Shaping a minibinder against an Enterococcus PTS fructose IIA subunit

An isoleucine at the very end of a helix was the landmark of this site, with several binder side chains gathered around it. It belonged to our target, the PTS fructose IIA subunit from Enterococcus, and facing it was a 69-residue minibinder with two helices. Every structure here was computed, and every effect on binding was judged from those models, with nothing measured.

The target sequence: MTKVLCMSHGPLARGMVETAQFIIGKNQYLEYLCAYIDGNDDLEKTISEYVTANGVEPLIVVTDIFGGSINNEWMKYISTISSIHLIAGMNLSLVIELVVKLDSQQELTQLIQEAIKTSAQGLIYCNQLTYEEENEEF

The starting binder: SSPRARMRAWLRRVVVRNQGFLDEAEGELRAERALGSPSRRGQLTRIGLRELAKFYRRIIEAAEEVLAE

A model of the two together, with the target as the first chain:
Amino acid sequence: MTKVLCMSHGPLARGMVETAQFIIGKNQYLEYLCAYIDGNDDLEKTISEYVTANGVEPLIVVTDIFGGSINNEWMKYISTISSIHLIAGMNLSLVIELVVKLDSQQELTQLIQEAIKTSAQGLIYCNQLTYEEENEEF
Amino acid sequence: SSPRARMRAWLRRVVVRNQGFLDEAEGELRAERALGSPSRRGQLTRIGLRELAKFYRRIIEAAEEVLAE
């Protein structure tokens, strides 16, 4: 079964996973790792051990910052392990959609691309919202 | 039970749970619309409730699409 791993600088990934599970319930295929907490700052070792433990199963990794240290370490793996899919930018609706669709017959690349597109629609600058939602023209 | 069977049971629970959230959001939206012509704050509230309902509906639809496979 494909897993989703959220991994972040500090506690963001834990908060993301716990919030997602509040909405969709607990799921054993949604996991998190919080780097640079409790003195653990060896990213290379941490990620290497996770990849080894995951074995050959497909893995979707969601990181916090594109080009950050966590994301850059994972970039090394996607060049050699085609079953690892890497996303930069952690978003609640993205994580929920990925987990809900883990057992889909849809091809993973297409699933990921659609989830990214949809989740970005939830980033709204509310100060610019129009208040005529029902198009009440005269 | 198998991992697939457990996942499908979980997906059915996702649908039930989020249908409850959706029903609450839609009920609030109906109550807001029953107040007639809204103030600016009331209009923004209706927009927000519509977006919240869409959020829960997408979760339900995603789960139902997988279950239909």

That isoleucine was target I24. The binder's first helix lay across it and its neighbor I23, reaching toward target Y29 and V100, while the second ran past target I96 and K101. A script chose replacements in the binder, and each variant was built on and compared with the best design so far, the template, which changed only when beaten.

1. We began with M7->F and W10->F in the first helix. M7 had rested against target M1, Y29, L102 and D103; W10 had touched target I24, N27, V99 and V100 and hydrogen-bonded to the backbone of I24 and K26. The variant was predicted to outperform the starting design and became the template. F7 kept the same partners, while F10 gave up the hydrogen bonds and V100 but reached Y29. Phenyl rings plausibly suited this largely nonpolar patch, though neither could be credited alone.

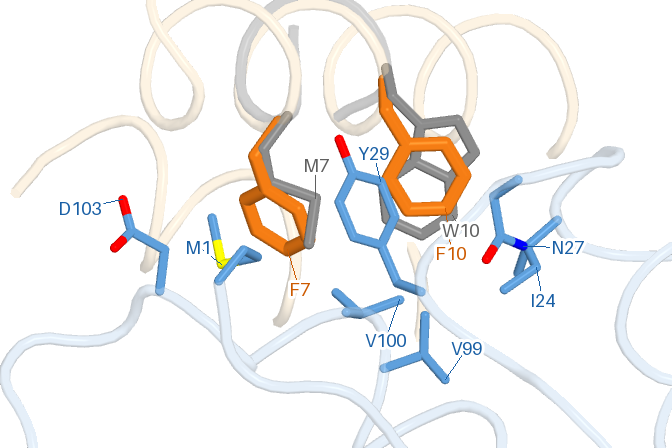
Binder W10->F and M7->F beside target I24, Y29, V99 and V100, with old side chains gray, new ones orange and target residues blue. Dashes in these pictures mark polar contacts in a single prediction; the text follows the consensus of the predictions, so the two can differ.

2. Next came F7->M and F21->L, where F7 had met target M1, Y29, L102 and D103, and F21 had leaned on target I23. Compared with the template, the variant showed a loss of predicted affinity. M7 kept those partners and added a backbone hydrogen bond to Y29, but L21 only grazed I23, so thinner coverage there may have been the cost.

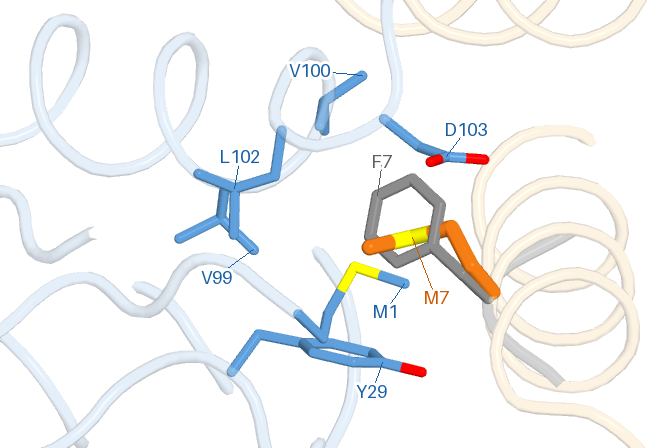
Binder F7->M among target M1, Y29, L102 and D103.

3. This variant combined F10->H, R17->M and N18->I. F10 had contacted target I24, N27, Y29 and V99; R17 had touched I24 and hydrogen-bonded to the target backbone at F22 and I23, as N18 had at I23. The replacements were expected to lower affinity sharply. No reliable binding arrangement emerged, leaving no contacts to read. A more polar ring, or the loss of hydrogen-bond donors at the end of the target helix, could have been responsible.

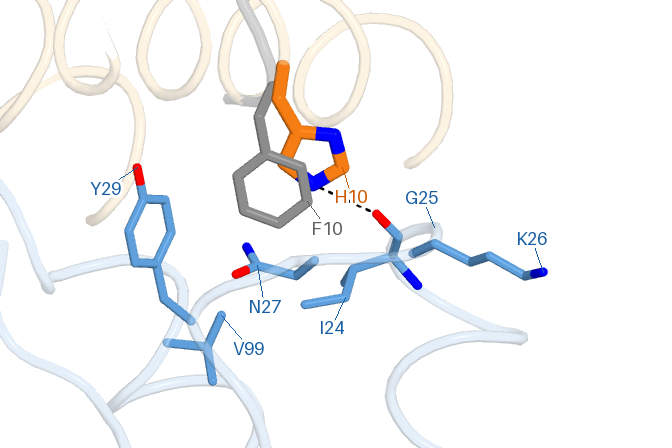
Binder F10->H near target I24, N27, Y29 and V99.

4. Then came P3->M and F7->K. P3 had no consistent partner, and F7 lay against target M1, Y29, L102 and D103. With these replacements, predicted affinity stayed about where it was, and so did the template. M3 picked up target M1, while K7 held on to Y29 and hydrogen-bonded to the backbone of V99 and L102. These gains perhaps offset losses elsewhere: binder R4's salt bridge to target D103 and binder E69's hydrogen bond to target S104.

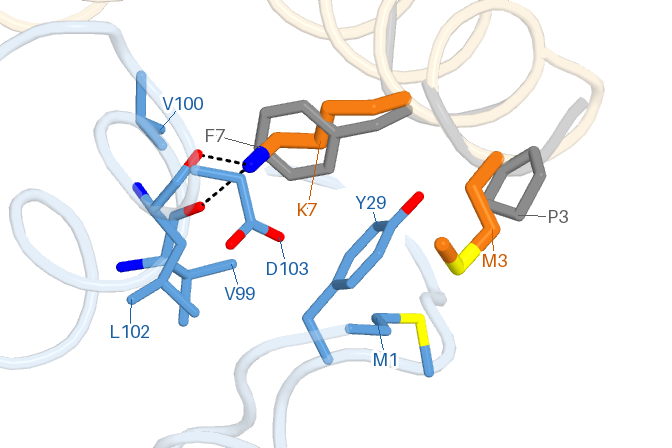
Binder F7->K and P3->M with target M1, Y29, V99 and L102.

5. N18->V and A62->M changed both helices. N18 had hydrogen-bonded to the backbone of target I23, and A62 had touched target K101. In modelled binding, the pair made the binder superior to the template, and it took over that role. V18 packed against I23, and the longer M62 spanned target E97 and K101, presumably along their nonpolar stems. Binder R17 also reached target G25, and binder F21 reached target F22. The added packing seemed to outweigh binder R58 approaching the like-charged K101.

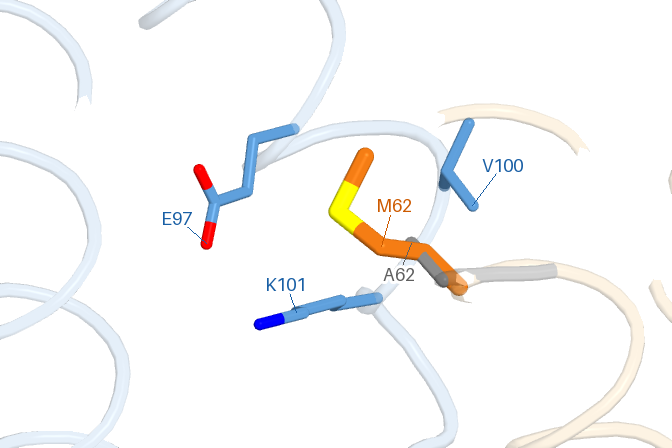
Binder A62->M beside target E97, V100 and K101.

6. We moved to F21->K, M62->V and E69->S. F21 had covered target F22 and I23, and M62 target E97 and K101. E69, the binder's last residue, had touched and hydrogen-bonded to target S104 and Q105. The predicted effect on binding was strongly negative. K21 lost F22, V62 traded E97 for V100, S69 hardly reached Q105, and binder V18 left I23. Weakening several patches at once probably explained the size of the drop.

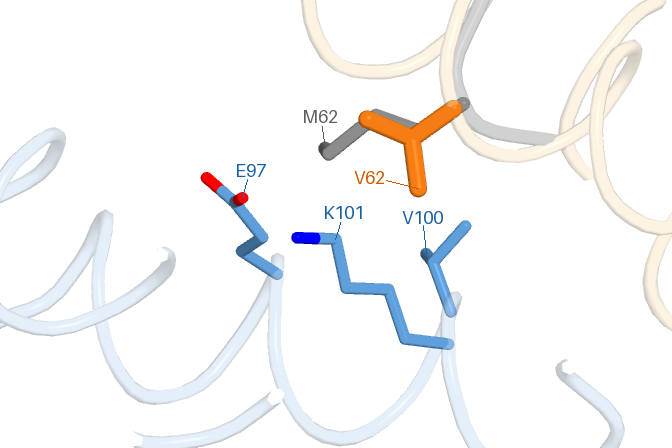
Binder M62->V beside target E97, V100 and K101.

7. Here the replacements were F10->Y, R17->Y and R50->Q. F10 had sat among target I24, N27, Y29 and V99, R17 had bonded to the target backbone at F22 and I23, and R50 had brushed target E132 and E134. When assessed, the variant was predicted to underperform the template badly. Y10 gained hydrogen bonds to N27 and the I24 backbone but stopped packing against I24 and V99. Y17 lost the bond to I23, and Q50 found no lasting partner. The new polar contacts apparently could not repay these losses.

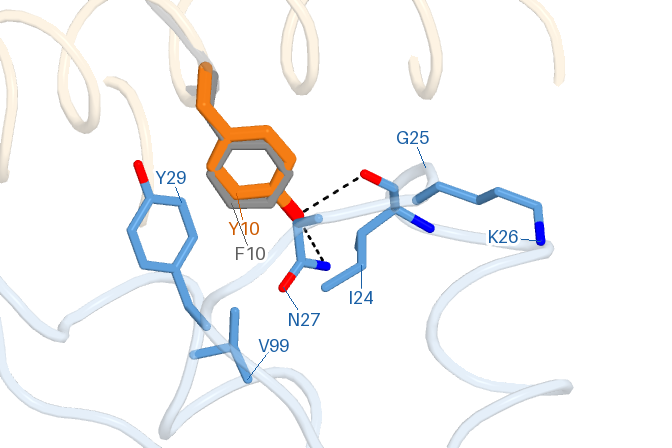
Binder F10->Y near target I24, N27, Y29 and V99.

8. I47->L and E69->P followed. I47 had rested on target L129 and Y131, and E69 had held target S104 and Q105. Against the template, this variant showed reduced affinity in the prediction. L47 kept only L129, binder P38 also lost Y131, and P69 made no stable contact. Proline, unable to donate a hydrogen bond, may have been a poor partner for that polar loop.

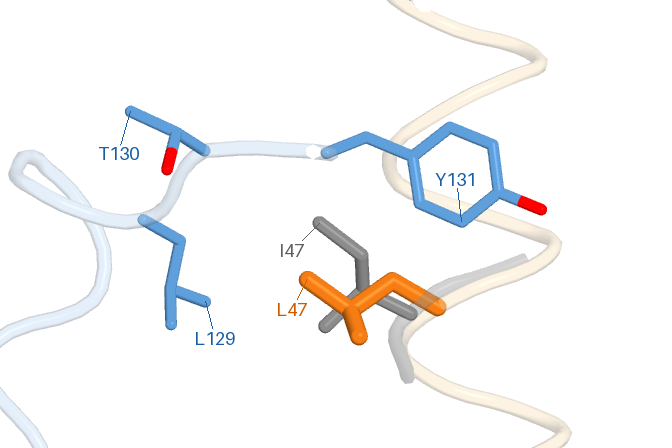
Binder I47->L with target L129, T130 and Y131.

9. Next were F10->M, at the patch of target I24, N27, Y29 and V99, and E69->K, where the glutamate had bonded to target S104 and Q105. These were expected to lower affinity. M10 retained only N27 and Y29, and K69 just skimmed the loop. A flexible chain probably covered the patch less well than a flat ring.

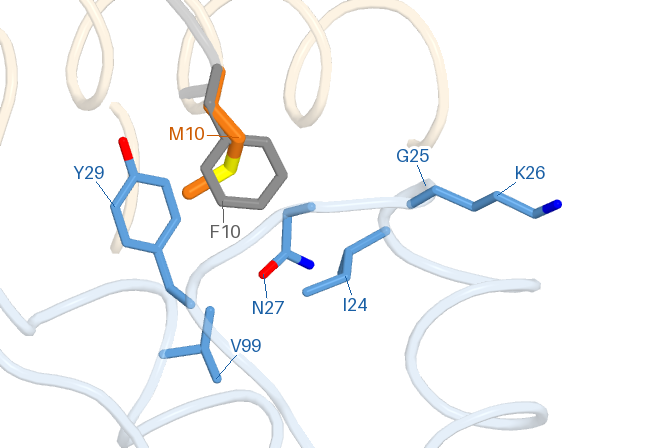
Binder F10->M near target I24, N27, Y29 and V99.

10. This variant paired F10->L with I59->E. F10 had lain against target I24, N27, Y29 and V99, and I59, in the second helix, against target I96. With this pair, predicted affinity fell steeply. The modelling gave no trustworthy complex. Pressing a carboxylate against I96 would be costly, since it must shed water without a compensating partner, but losing the ring may also have mattered.

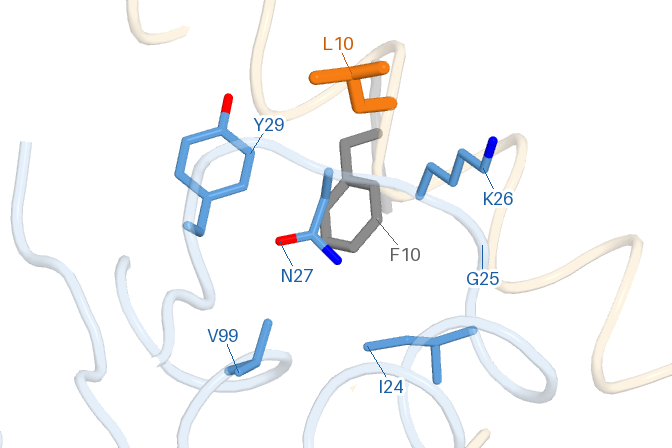
Binder F10->L, overlaid on the template's pose, near target I24, N27, Y29 and V99.

11. F10->W restored the original tryptophan where F10 had touched target I24, N27, Y29 and V99, and V18->A shortened the side chain on target I23. In computed binding, the two made the binder inferior to the template. W10 kept all of F10's partners, added V100 and hydrogen-bonded to the I24 backbone, and binder R8 paired with target D103. But A18 lost its hold on I23, and binder F55 left target S93, making lost packing there the likelier cause.

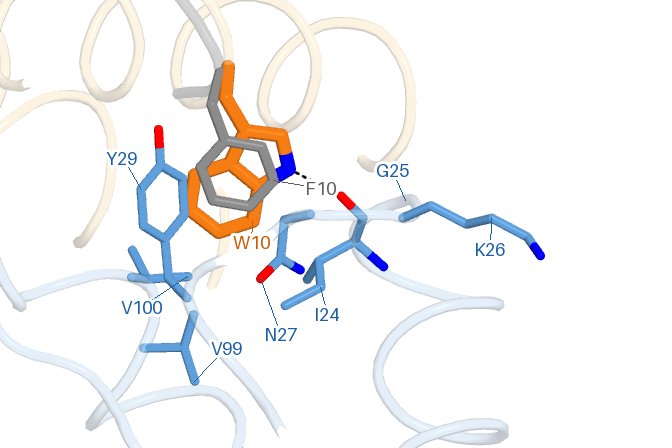
Binder F10->W among target I24, N27, Y29, V99 and V100.

12. P3->W and E69->H altered the binder's two ends. P3 had scarcely met target Y29, while E69 had bonded to target S104 and Q105. The modelled effect on binding was negative. W3 spread over target M1, Y29 and D103, but binder F7 lost M1, so the bulky ring may partly have displaced an existing contact. H69 touched Q105 without hydrogen bonding.

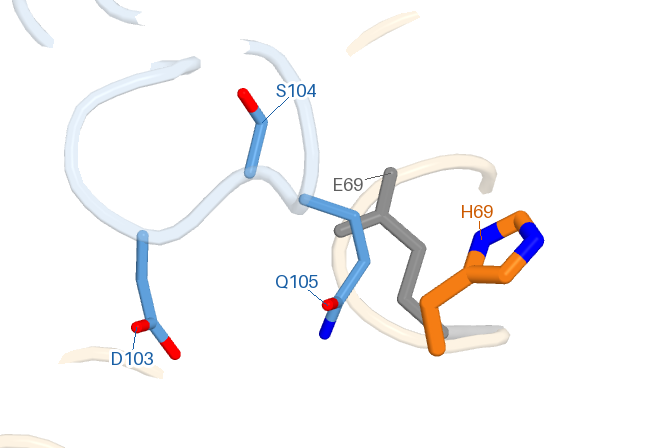
Binder E69->H beside target D103, S104 and Q105.

13. We then had Y56->F and E69->Q. Y56 had no regular target partner, and E69 had engaged target S104 and Q105. On assessment, the variant was predicted to underperform the template. F56 only brushed target I23, and Q69 kept the backbone bond to Q105 but lost S104. Binder F55 left I23, while binder P38 and I47 left target Y131 and L129, respectively, hinting at a shift of the second helix.

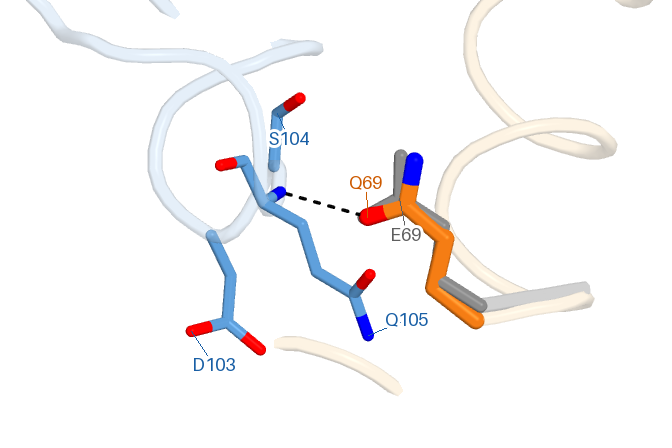
Binder E69->Q beside target D103, S104 and Q105.

14. F10->M returned, now with R50->H. F10 had contacted target I24, N27, Y29 and V99, and R50 had lightly touched target E132 and E134. Relative to the template, the variant showed a loss of computed affinity. H50 had no persistent partner, and M10 again missed I24 and V99. Seeing that twice strengthened the inference that this position needed to cover both.

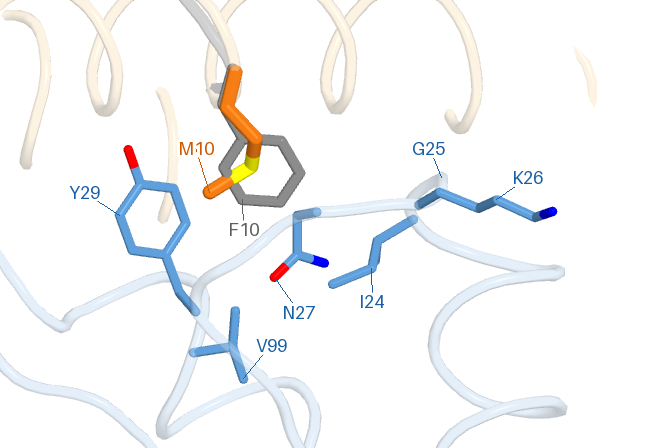
Binder F10->M with target I24, N27, Y29 and V99.

15. L11->D and V14->M lay a turn apart in the first helix, where L11 had rested on target V100 and V14 on target I24. They were expected to lower affinity greatly. The variant could not be placed on the target with confidence. Aspartate would have brought a charge against nonpolar V100, and methionine might have crowded I24, but their effects could not be separated.

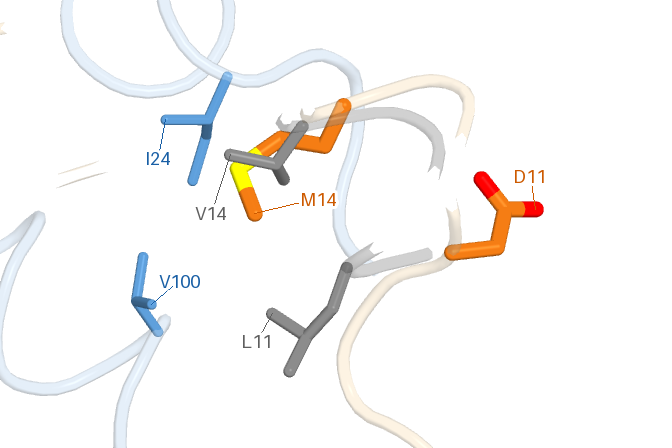
Binder V14->M and L11->D facing target I24 and V100.

16. This variant carried E26->K, Q43->F and E69->Q. E26 had no dependable partner, Q43 had touched target Y131, and E69 had bonded to target S104 and Q105. With these replacements, predicted affinity rose, giving a new template. Binder K26 reached target F138, F43 covered target T130 and Y131, and Q69 again kept only Q105. Binder R40 bonded to the backbone of target N127, and binder I47 moved from target L129 to E133 and E134. Since Q69 had also appeared in variant 13, the gain more likely came from a better grip on the target's tail.

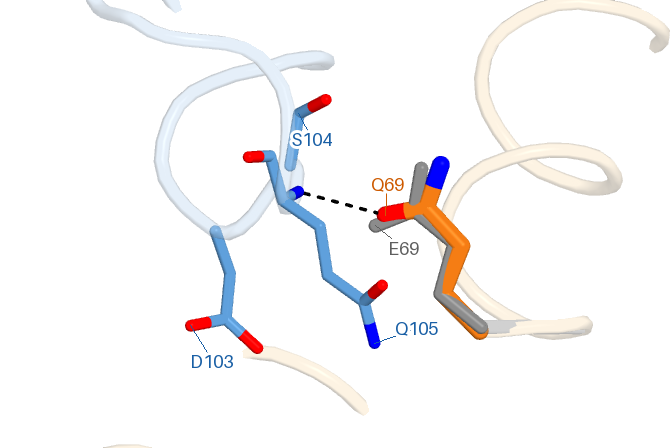
Binder E69->Q with target D103, S104 and Q105.

Variant 16 was the best overall, predicted to bind far better than the start, with a confidently modelled interface. It carried M7->F, W10->F, N18->V, E26->K, Q43->F, A62->M and E69->Q.

Its sequence: SSPRARFRAFLRRVVVRVQGFLDEAKGELRAERALGSPSRRGFLTRIGLRELAKFYRRIIEMAEEVLAQ

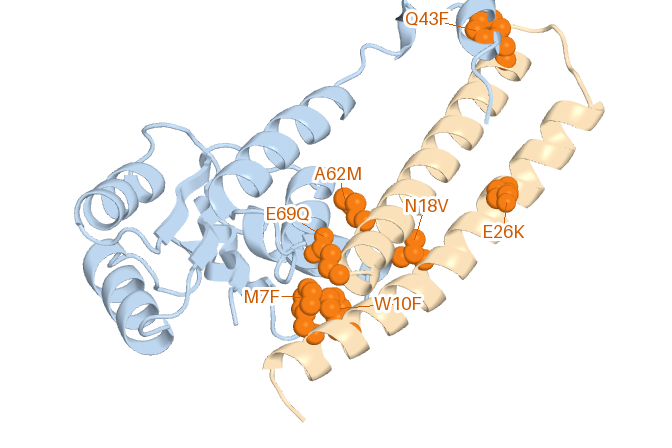
The whole final complex, with the target pale blue, the binder pale orange and side chains that differ from the start as orange spheres.

So what did this target want? Replacements always came in groups, so the lessons remained inferences. The predictions favored a nonpolar face on the binder's first helix: F10 over target I24, Y29 and V99, L11 on target V100, V14 on I24, and V18 and F21 around target I23, with R17 donating hydrogen bonds to the nearby target backbone. Binder position 7 did well with phenylalanine but seemed more tolerant.

On the second helix, they favored nonpolar I59 against target I96, a long M62 across target E97 and K101, and aromatic F43 at target Y131. In the best model, binder R46, R50 and K54 met the acidic tail at target E134 and E136, and binder position 69 hydrogen-bonded to target Q105. The predictions argued against acidic side chains at binder positions 11 and 59, smaller ones at 18, 21 and 62, and anything at 10 that left target I24 and V99 uncovered.